Client: The target is a DUF4364 domain-containing protein from an unclassified Thermococcus: MGYLSLTHDQQALLYLLHAYTGDSRGEFLWVKELHLNALIYYLITQGVFKEYDYAPSLITFHGIKMYAKISQEALWDLERFRRIGMVQKLKLSNKYYDDVGAYRLHNGISKISVLVSDEVIEEVENAITCGGGYLTVTITEHKKKSRTVLDAYLKCPNGKRMRINFFDVKRVEYSSKTYLPGGL

The starting minibinder is: MSENELYAELKNGKYIAIYDKEGKQIEQFKYEDFIDTIKPDEEYVQVVADIDGKKFKFIVYKDGRIILLN

Modelled complex:
């Protein structure tokens, strides 16, 4: 019996990181936290995550404050994985921003198939594969009336892109788990 | 001994690579993640990259120079 029993969603989250950051020993790749949250949101909408849910959470991107559909359950599992050494977290700071986050698999997890079932791998792969590669998140700014807003897209390697509703939050769209963002 | 003999350089015009004194790459960051934060009237930005408490401090210049401060 394994030393760690992972739920379906925990396996999917680890495999999602594997898909975008690989074995960090050779590629040193990171996925930015906001982009990861958008992927998690997308996979919730596709039914890949079975138990994770999302709720409005205030984020700041390039000085623009907006609500985004953030899964607290996924973030709790990322922190749990970080604490036990399965995931690494990068925090970037300069004089303009503090603690901009990114995640990757720890380079000691070289055989993801030991931790993640073939069925979970297939579900994640089917959802993120497009045109011979993986969908990538693009976050864009555009003007809407008198303010700048953010949009999120999934870009296929074949050039097609699809808008996702990651930032489409109305003030009354709180989850049944009442999460009120600090400050606004 | 000298754990502080790390060095950094811009690799392939795209990546800030961190090397140990034997020349082995031990970390990498995307250059574009920093260059876009430098205002038009500035030449550089000082950055702290913290990986689970392990800190890399460096200066990123618009002209591609990288100076590791560790």
């Amino acid at each position: 019996m394994g030393y760690l029993s992972l739920t379906h969603d925990q396996q999917a989250l680890l495999y999602l990181l594997h898909a975008y950051t690989g074995d960090s020993r050779g590629e040193f790749l990171w996925v930015k936290e906001l982009h990861l949250n958008a992927l998690i949101y997308y996979l919730i909408t596709q039914g890949v995550f079975k138990e994770y849910d999302y709720a409005p959470s205030l984020i700041t991107f390039h000085g623009i404050k907006m609500y985004a559909k953030i899964s607290q359950e996924a973030l709790w599992d990322l922190e749990r994985f970080r604490r036990i050494g399965m995931v690494q977290k990068l925090k970037l700071s300069n004089k303009y921003y503090d603690d901009v986050g990114a995640y990757r698999l720890h380079n000691g997890i070289s055989k993801i198939s030991v931790l993640v079932s073939d069925e979970v791998i297939e579900e994640v792969e089917n959802a993120i594969t497009c045109g011979g590669g993986y969908l990538t998140v693009t976050i864009t700014e555009h003007k809407k009336k008198s303010r700048t807003v953010l949009d999120a897209y999934l870009k296929c390697p074949n050039g097609k892109r699809m808008r996702i509703n990651f930032f489409d939050v109305k003030r009354v769209e709180y989850s049944s788990k009442t999460y009120l963002p600090g400050g606004l | 001994m000298s754990e502080n003999e790390l060095y950094a350089e811009l690799k392939n015009g795209k990546y800030i690579a961190i090397y140990d004194k034997e020349g082995k790459q031990i970390e990498q960051f995307k250059y574009e993640d920093f260059i876009d934060t430098i205002k038009p009237d500035e030449e550089y930005v000082q950055v702290v990259a913290d990986i689970d408490g392990k800190k890399f401090k460096f200066i990123v210049y618009k002209d591609g120079r990288i100076i590791l401060l560790n």

Consultant: Every structure and binding outcome here is a computed prediction, and none has been measured.

Client: The first trial edits the binder with D33M and E42Y. Helix residue Asp33 forms a salt bridge with target Lys32, and loop residue Glu42 bonds to target Lys95 and Tyr96. What happens?

Consultant: The pair is predicted to impair binding. Met33 rests against target Trp30, Lys32 and Leu92, and Tyr42 against Tyr96. That packing apparently cannot repay the lost polar bonds, although binder Asp36 takes over pairing with Lys32.

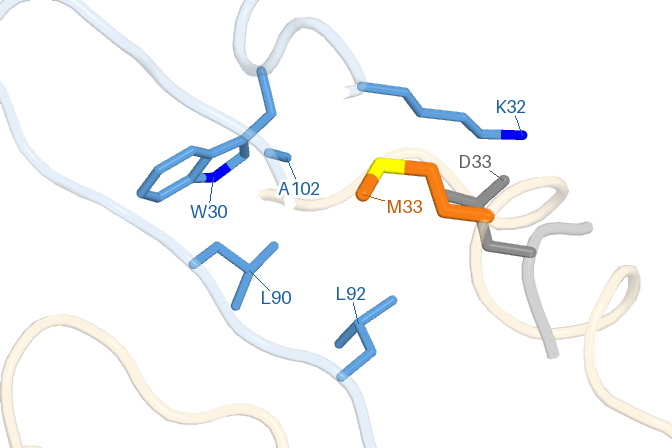
D33M near target Trp30, Lys32 and Leu92, with the old side chain gray, the new one orange and target residues blue. Here and below, any dashes link polar atoms that lie close in one sampled model; the description keeps to bonds found in a majority of the models.

Client: Back on the starting design, what about I26L and Q28L, in the third strand? Ile26 grazes target Phe28, and Gln28 packs against it.

Consultant: Predicted binding weakens. Leu26 makes no lasting contact, Leu28 shifts to target Gly26 and Leu29, and binder Gln25 also leaves Phe28. Uncovering that ring may be the cost.

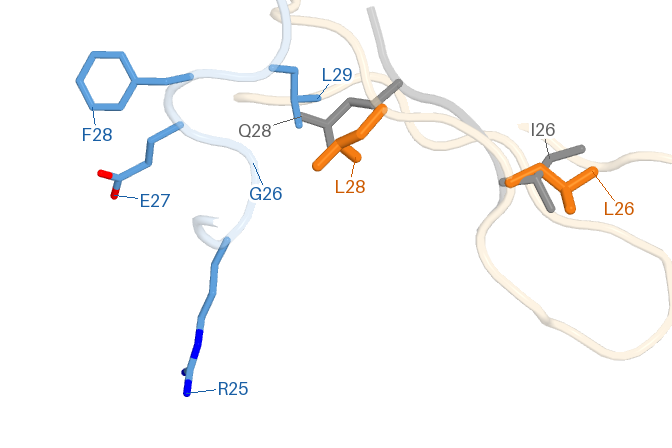
Q28L and I26L beside target Gly26, Phe28 and Leu29.

Client: And V47S with I51D, in the fourth strand? Val47 brushes target Leu92 through Asn94, while Ile51 lies against Trp30, Gln88 and Leu90.

Consultant: These are predicted to impair binding severely, leaving no reliable placement. Putting a charge against a largely hydrophobic patch is a plausible cause, though Ser47 may contribute.

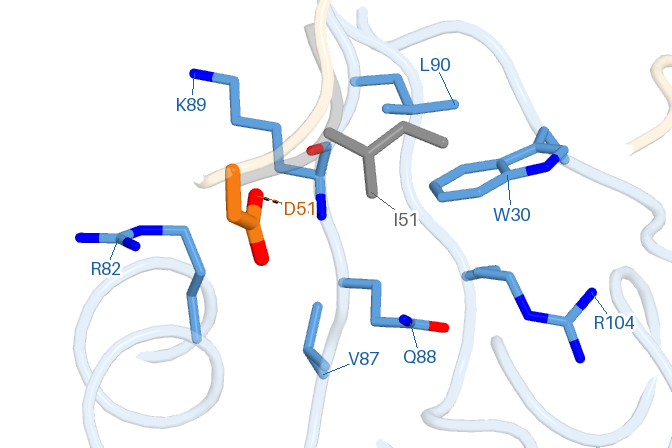
I51D among target Trp30, Gln88 and Leu90.

Client: Next come the strand edits I26V, F29R and Q46L. Phe29 covers target Leu90; Ile26 only skims Phe28, and Gln46 skims Ser93 through Lys95.

Consultant: Expected binding falls sharply, and the complex cannot be modelled with confidence. Arginine probably suits Leu90 poorly, but its effect isn't isolated.

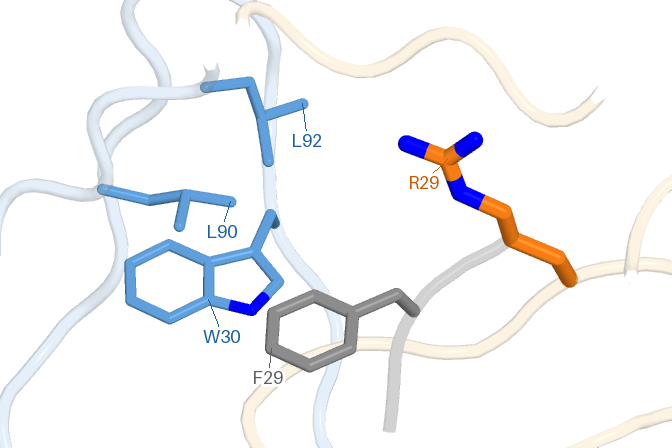
F29R laid onto the earlier design's pose, near target Trp30, Leu90 and Leu92.

Client: How about E27P and E42Q? Strand residue Glu27 pairs with target Arg104, and Glu42 with Lys95 and Tyr96.

Consultant: A large impairment is predicted. Pro27 touches target Phe28, Arg104 and Asn107, while Gln42 hardly reaches Tyr96. Both salt bridges go, as does binder Asp33's, and proline may also distort the strand.

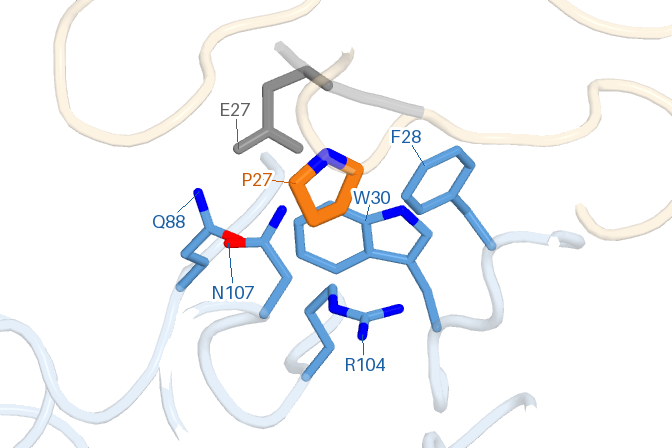
E27P near target Phe28, Arg104 and Asn107, with the old binder laid onto the new pose.

Client: What of I26V, D33Y and I51W? The originals meet the target at Phe28, Lys32 and the Trp30 patch, respectively.

Consultant: Together they are predicted to impair binding greatly, and no dependable pose emerges. Tryptophan may be too bulky here, and tyrosine cannot keep the salt bridge.

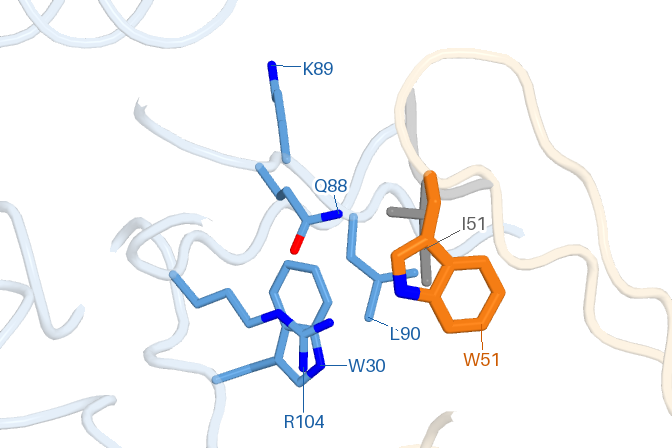
I51W beside target Trp30, Gln88 and Leu90.

Client: Then F29L, F34Y and I51V? Phe29 sits on target Leu90, helix residue Phe34 on Leu92, and Ile51 on Trp30, Gln88 and Leu90.

Consultant: Modelled binding is much worse. Leu29 and Tyr34 keep their partners, but Val51 retains only Trp30. The smaller side chains at 29 and 51 likely fill the interface less well.

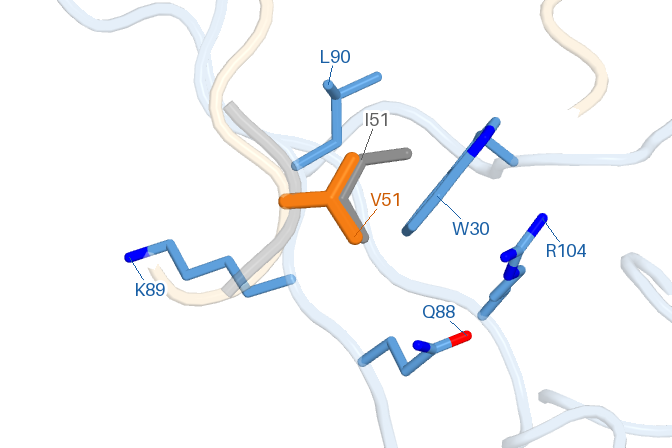
I51V facing target Trp30, Gln88 and Leu90.

Client: What about V48I, D50E and D52I? In the fourth strand, Val48 and Asp50 make backbone hydrogen bonds with target Ser93 and Lys91. Loop residue Asp52 forms a salt bridge with Arg82 and bonds to Lys89's backbone.

Consultant: The set is predicted to impair binding heavily. The backbone bonds at 48 and 50 survive, but Ile52 loses hold of the target, which points to the missing aspartate.

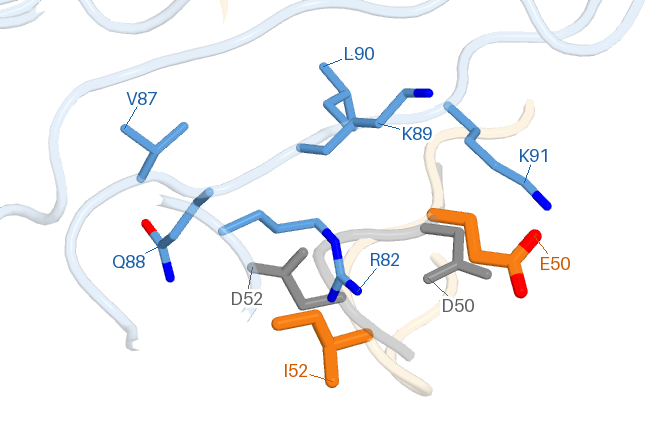
D50E and D52I near target Arg82, Lys89 and Lys91.

Client: And K30E with D36R? Neither Lys30, in the third strand, nor Asp36, in the helix, steadily touches the target.

Consultant: These are predicted to improve binding. Glu30 forms a salt bridge with target Lys32, Arg36 packs and hydrogen-bonds with His62, and binder Gln28 gains a backbone bond to Trp30. Swapping like charges for opposite ones near Lys32 plausibly helps, though the edits share the credit. Both carry forward into the best design so far.

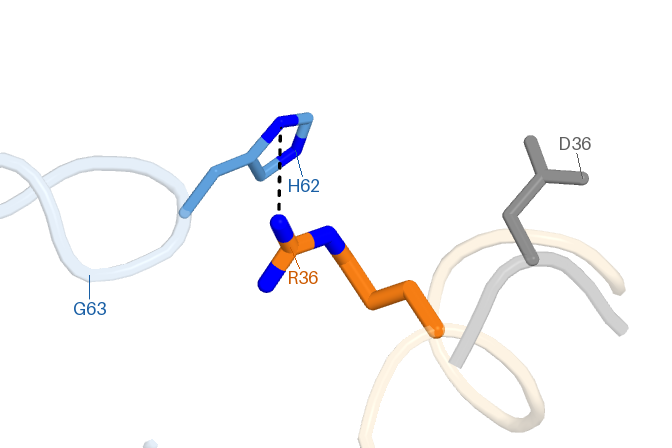
D36R next to target His62 and Gly63.

Client: On that design, what do Q25K and F29S do? Loop residue Gln25 leans on target Phe28, and Phe29 on Leu90.

Consultant: Predicted binding drops steeply, with the binder's position left uncertain. Serine is probably too small and polar to cover Leu90, though Lys25 could also matter.

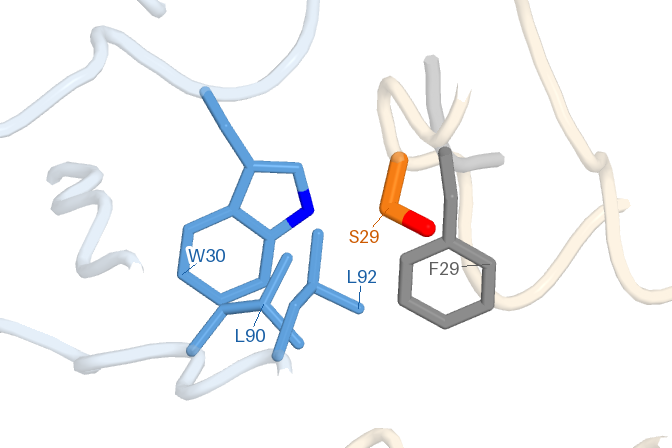
F29S near target Trp30, Leu90 and Leu92.

Client: What about E27A and Q46P? Glu27 pairs with target Arg104, while Gln46 lightly touches Ser93 and Asn94.

Consultant: They are predicted to impair binding substantially. Ala27 has no steady partner, and Pro46 just brushes Asn94. Losing the salt bridge and putting proline in a strand are both likely costs.

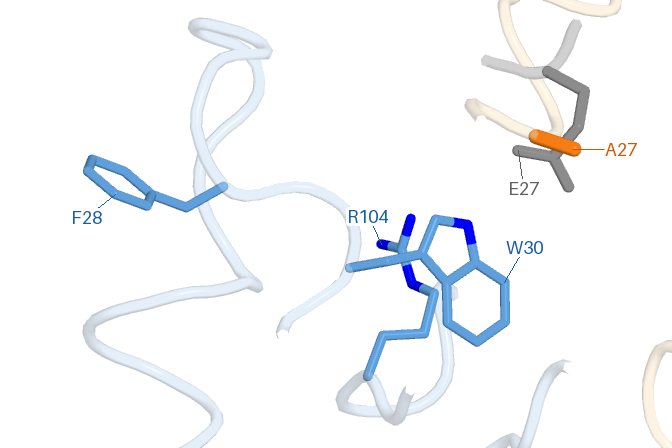
E27A near target Phe28, Trp30 and Arg104.

Client: And I51V with D52Y? Ile51 now contacts target Trp30 and Gln88, and Asp52 holds Arg82 and Lys89.

Consultant: Binding is expected to suffer. Val51 keeps only Trp30. Tyr52 lies against target Arg82, Lys89 and Lys91 and hydrogen-bonds to Lys91, which seemingly falls short of the aspartate's charge pairing and backbone bonds.

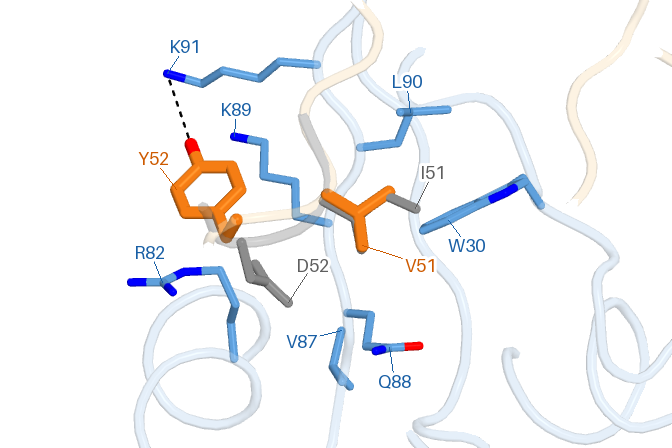
D52Y and I51V with target Trp30, Arg82, Lys89 and Lys91.

Client: How do E30S and V47T fare? Glu30 pairs with target Lys32, and Val47 skims Leu92 through Asn94.

Consultant: The prediction is impaired binding. Ser30 loses the salt bridge, and Thr47 skims only Ser93 and Asn94. This fits a useful charge at 30, without excluding a cost from threonine.

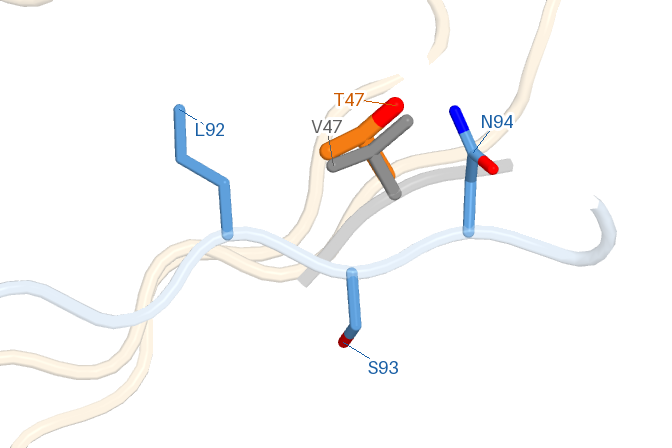
V47T alongside target Leu92, Ser93 and Asn94.

Client: What about Q28K and V48E? Gln28 meets target Phe28 and bonds through its backbone to Trp30; Val48's backbone bonds to Ser93.

Consultant: Computed binding is far poorer. Glu48 keeps its backbone bond, but Lys28 trades both partners for target Leu29. Binder Gln25 leaves Phe28 too, suggesting that this edge loosens.

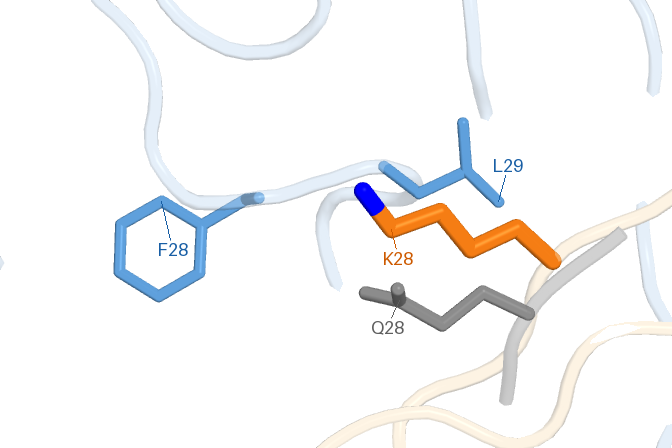
Q28K beside target Phe28 and Leu29.

Client: Then Q28M, K39I and I51S? Gln28 meets target Phe28 and Trp30, loop residue Lys39 meets Tyr96, and Ile51 meets Trp30 and Gln88.

Consultant: The trio is predicted to impair binding badly, and no trustworthy arrangement results. Serine presumably leaves a gap by Trp30, but the blame cannot be divided.

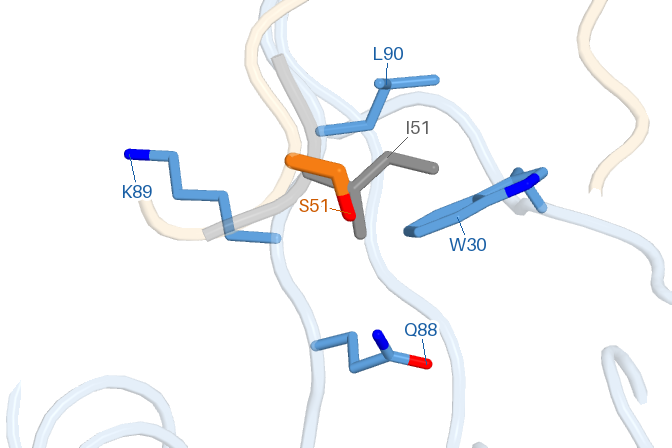
I51S near target Trp30, Gln88 and Leu90.

Client: And R36L, T37F and D63S? In the helix, Arg36 hydrogen-bonds to target His62 and Thr37 to Asn94. Loop residue Asp63 has no steady target contact.

Consultant: This combination is predicted to improve binding. Phe37 spreads across target Leu92, Ser93, Asn94, Tyr97 and Asp99, Leu36 grazes His62 and Tyr97, and Ser63 stays clear. The ring's broad packing likely outweighs the lost hydrogen bonds, including binder Glu42's to Tyr96. All three edits join the best design so far.

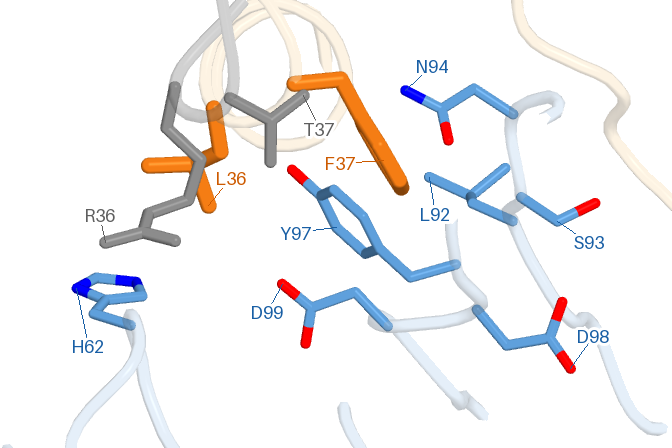
T37F and R36L with target His62, Leu92, Asn94 and Tyr97.

Client: From there, what about Q28E and F37V? Gln28 contacts target Phe28 and Trp30, and Phe37 covers the surface around Asn94 and Tyr97.

Consultant: Predicted binding declines. Glu28 keeps the same contacts, but Val37 reaches only Tyr97. Binder Lys39 and Glu42 regain contacts around target Tyr96, apparently too little to replace the ring.

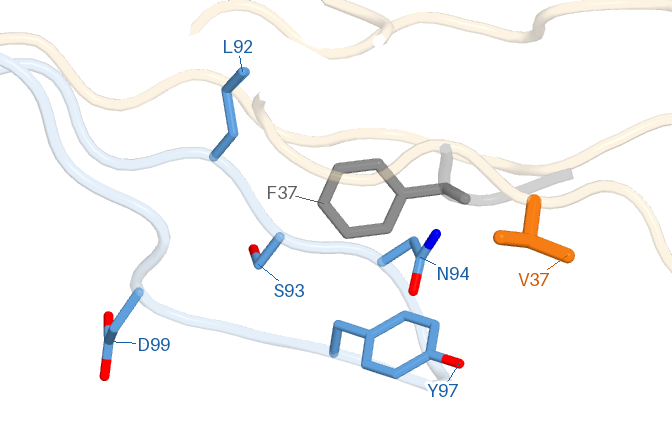
F37V near target Leu92, Asn94 and Tyr97.

Client: What about D50V and D52Q? Asp50's backbone bonds to target Lys91, and Asp52 holds Arg82 and Lys89.

Consultant: They are predicted to impair binding strongly. Val50 preserves the backbone bond, while Gln52 merely brushes target Val87 through Lys89. A neutral amide seems a poor substitute for the charge facing Arg82.

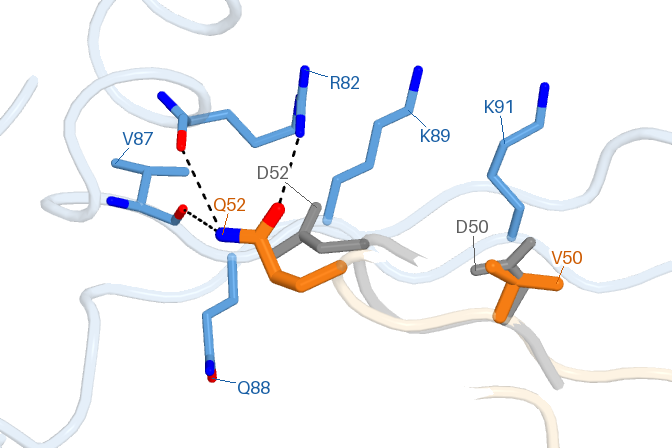
D52Q and D50V near target Arg82, Lys89 and Lys91.

Client: Which design is best overall?

Consultant: The one carrying K30E, D36L, T37F and D63S relative to the start. It has a confidently modelled interface and is predicted to bind far better: MSENELYAELKNGKYIAIYDKEGKQIEQFEYEDFILFIKPDEEYVQVVADIDGKKFKFIVYKSGRIILLN

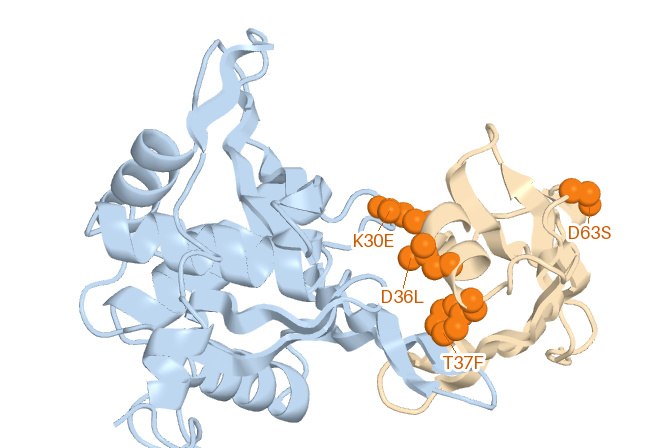
The final complex, with the target pale blue, the binder pale orange and side chains that differ from the start as orange spheres.

Client: So what does this target want from a binder?

Consultant: The predictions favor a strand whose backbone, at binder positions 48 and 50, pairs with target Ser93 and Lys91. They favor hydrophobic cover nearby: Phe29 on target Leu90, Phe34 on Leu92, Ile51 against Trp30, and a broad ring like Phe37 beside Tyr97. Binder Gln25 and Gln28 cover target Phe28.

Around that core, acidic side chains suit the target's positive charges: binder Glu27 for Arg104, Glu30 and Asp33 for Lys32, and Asp52 for Arg82.

Since the edits came in groups, individual roles remain inferences. Still, the predictions argue against neutralizing those acids, shrinking the hydrophobic side chains or making them polar, enlarging Ile51 to tryptophan, and putting proline in the contacting strands.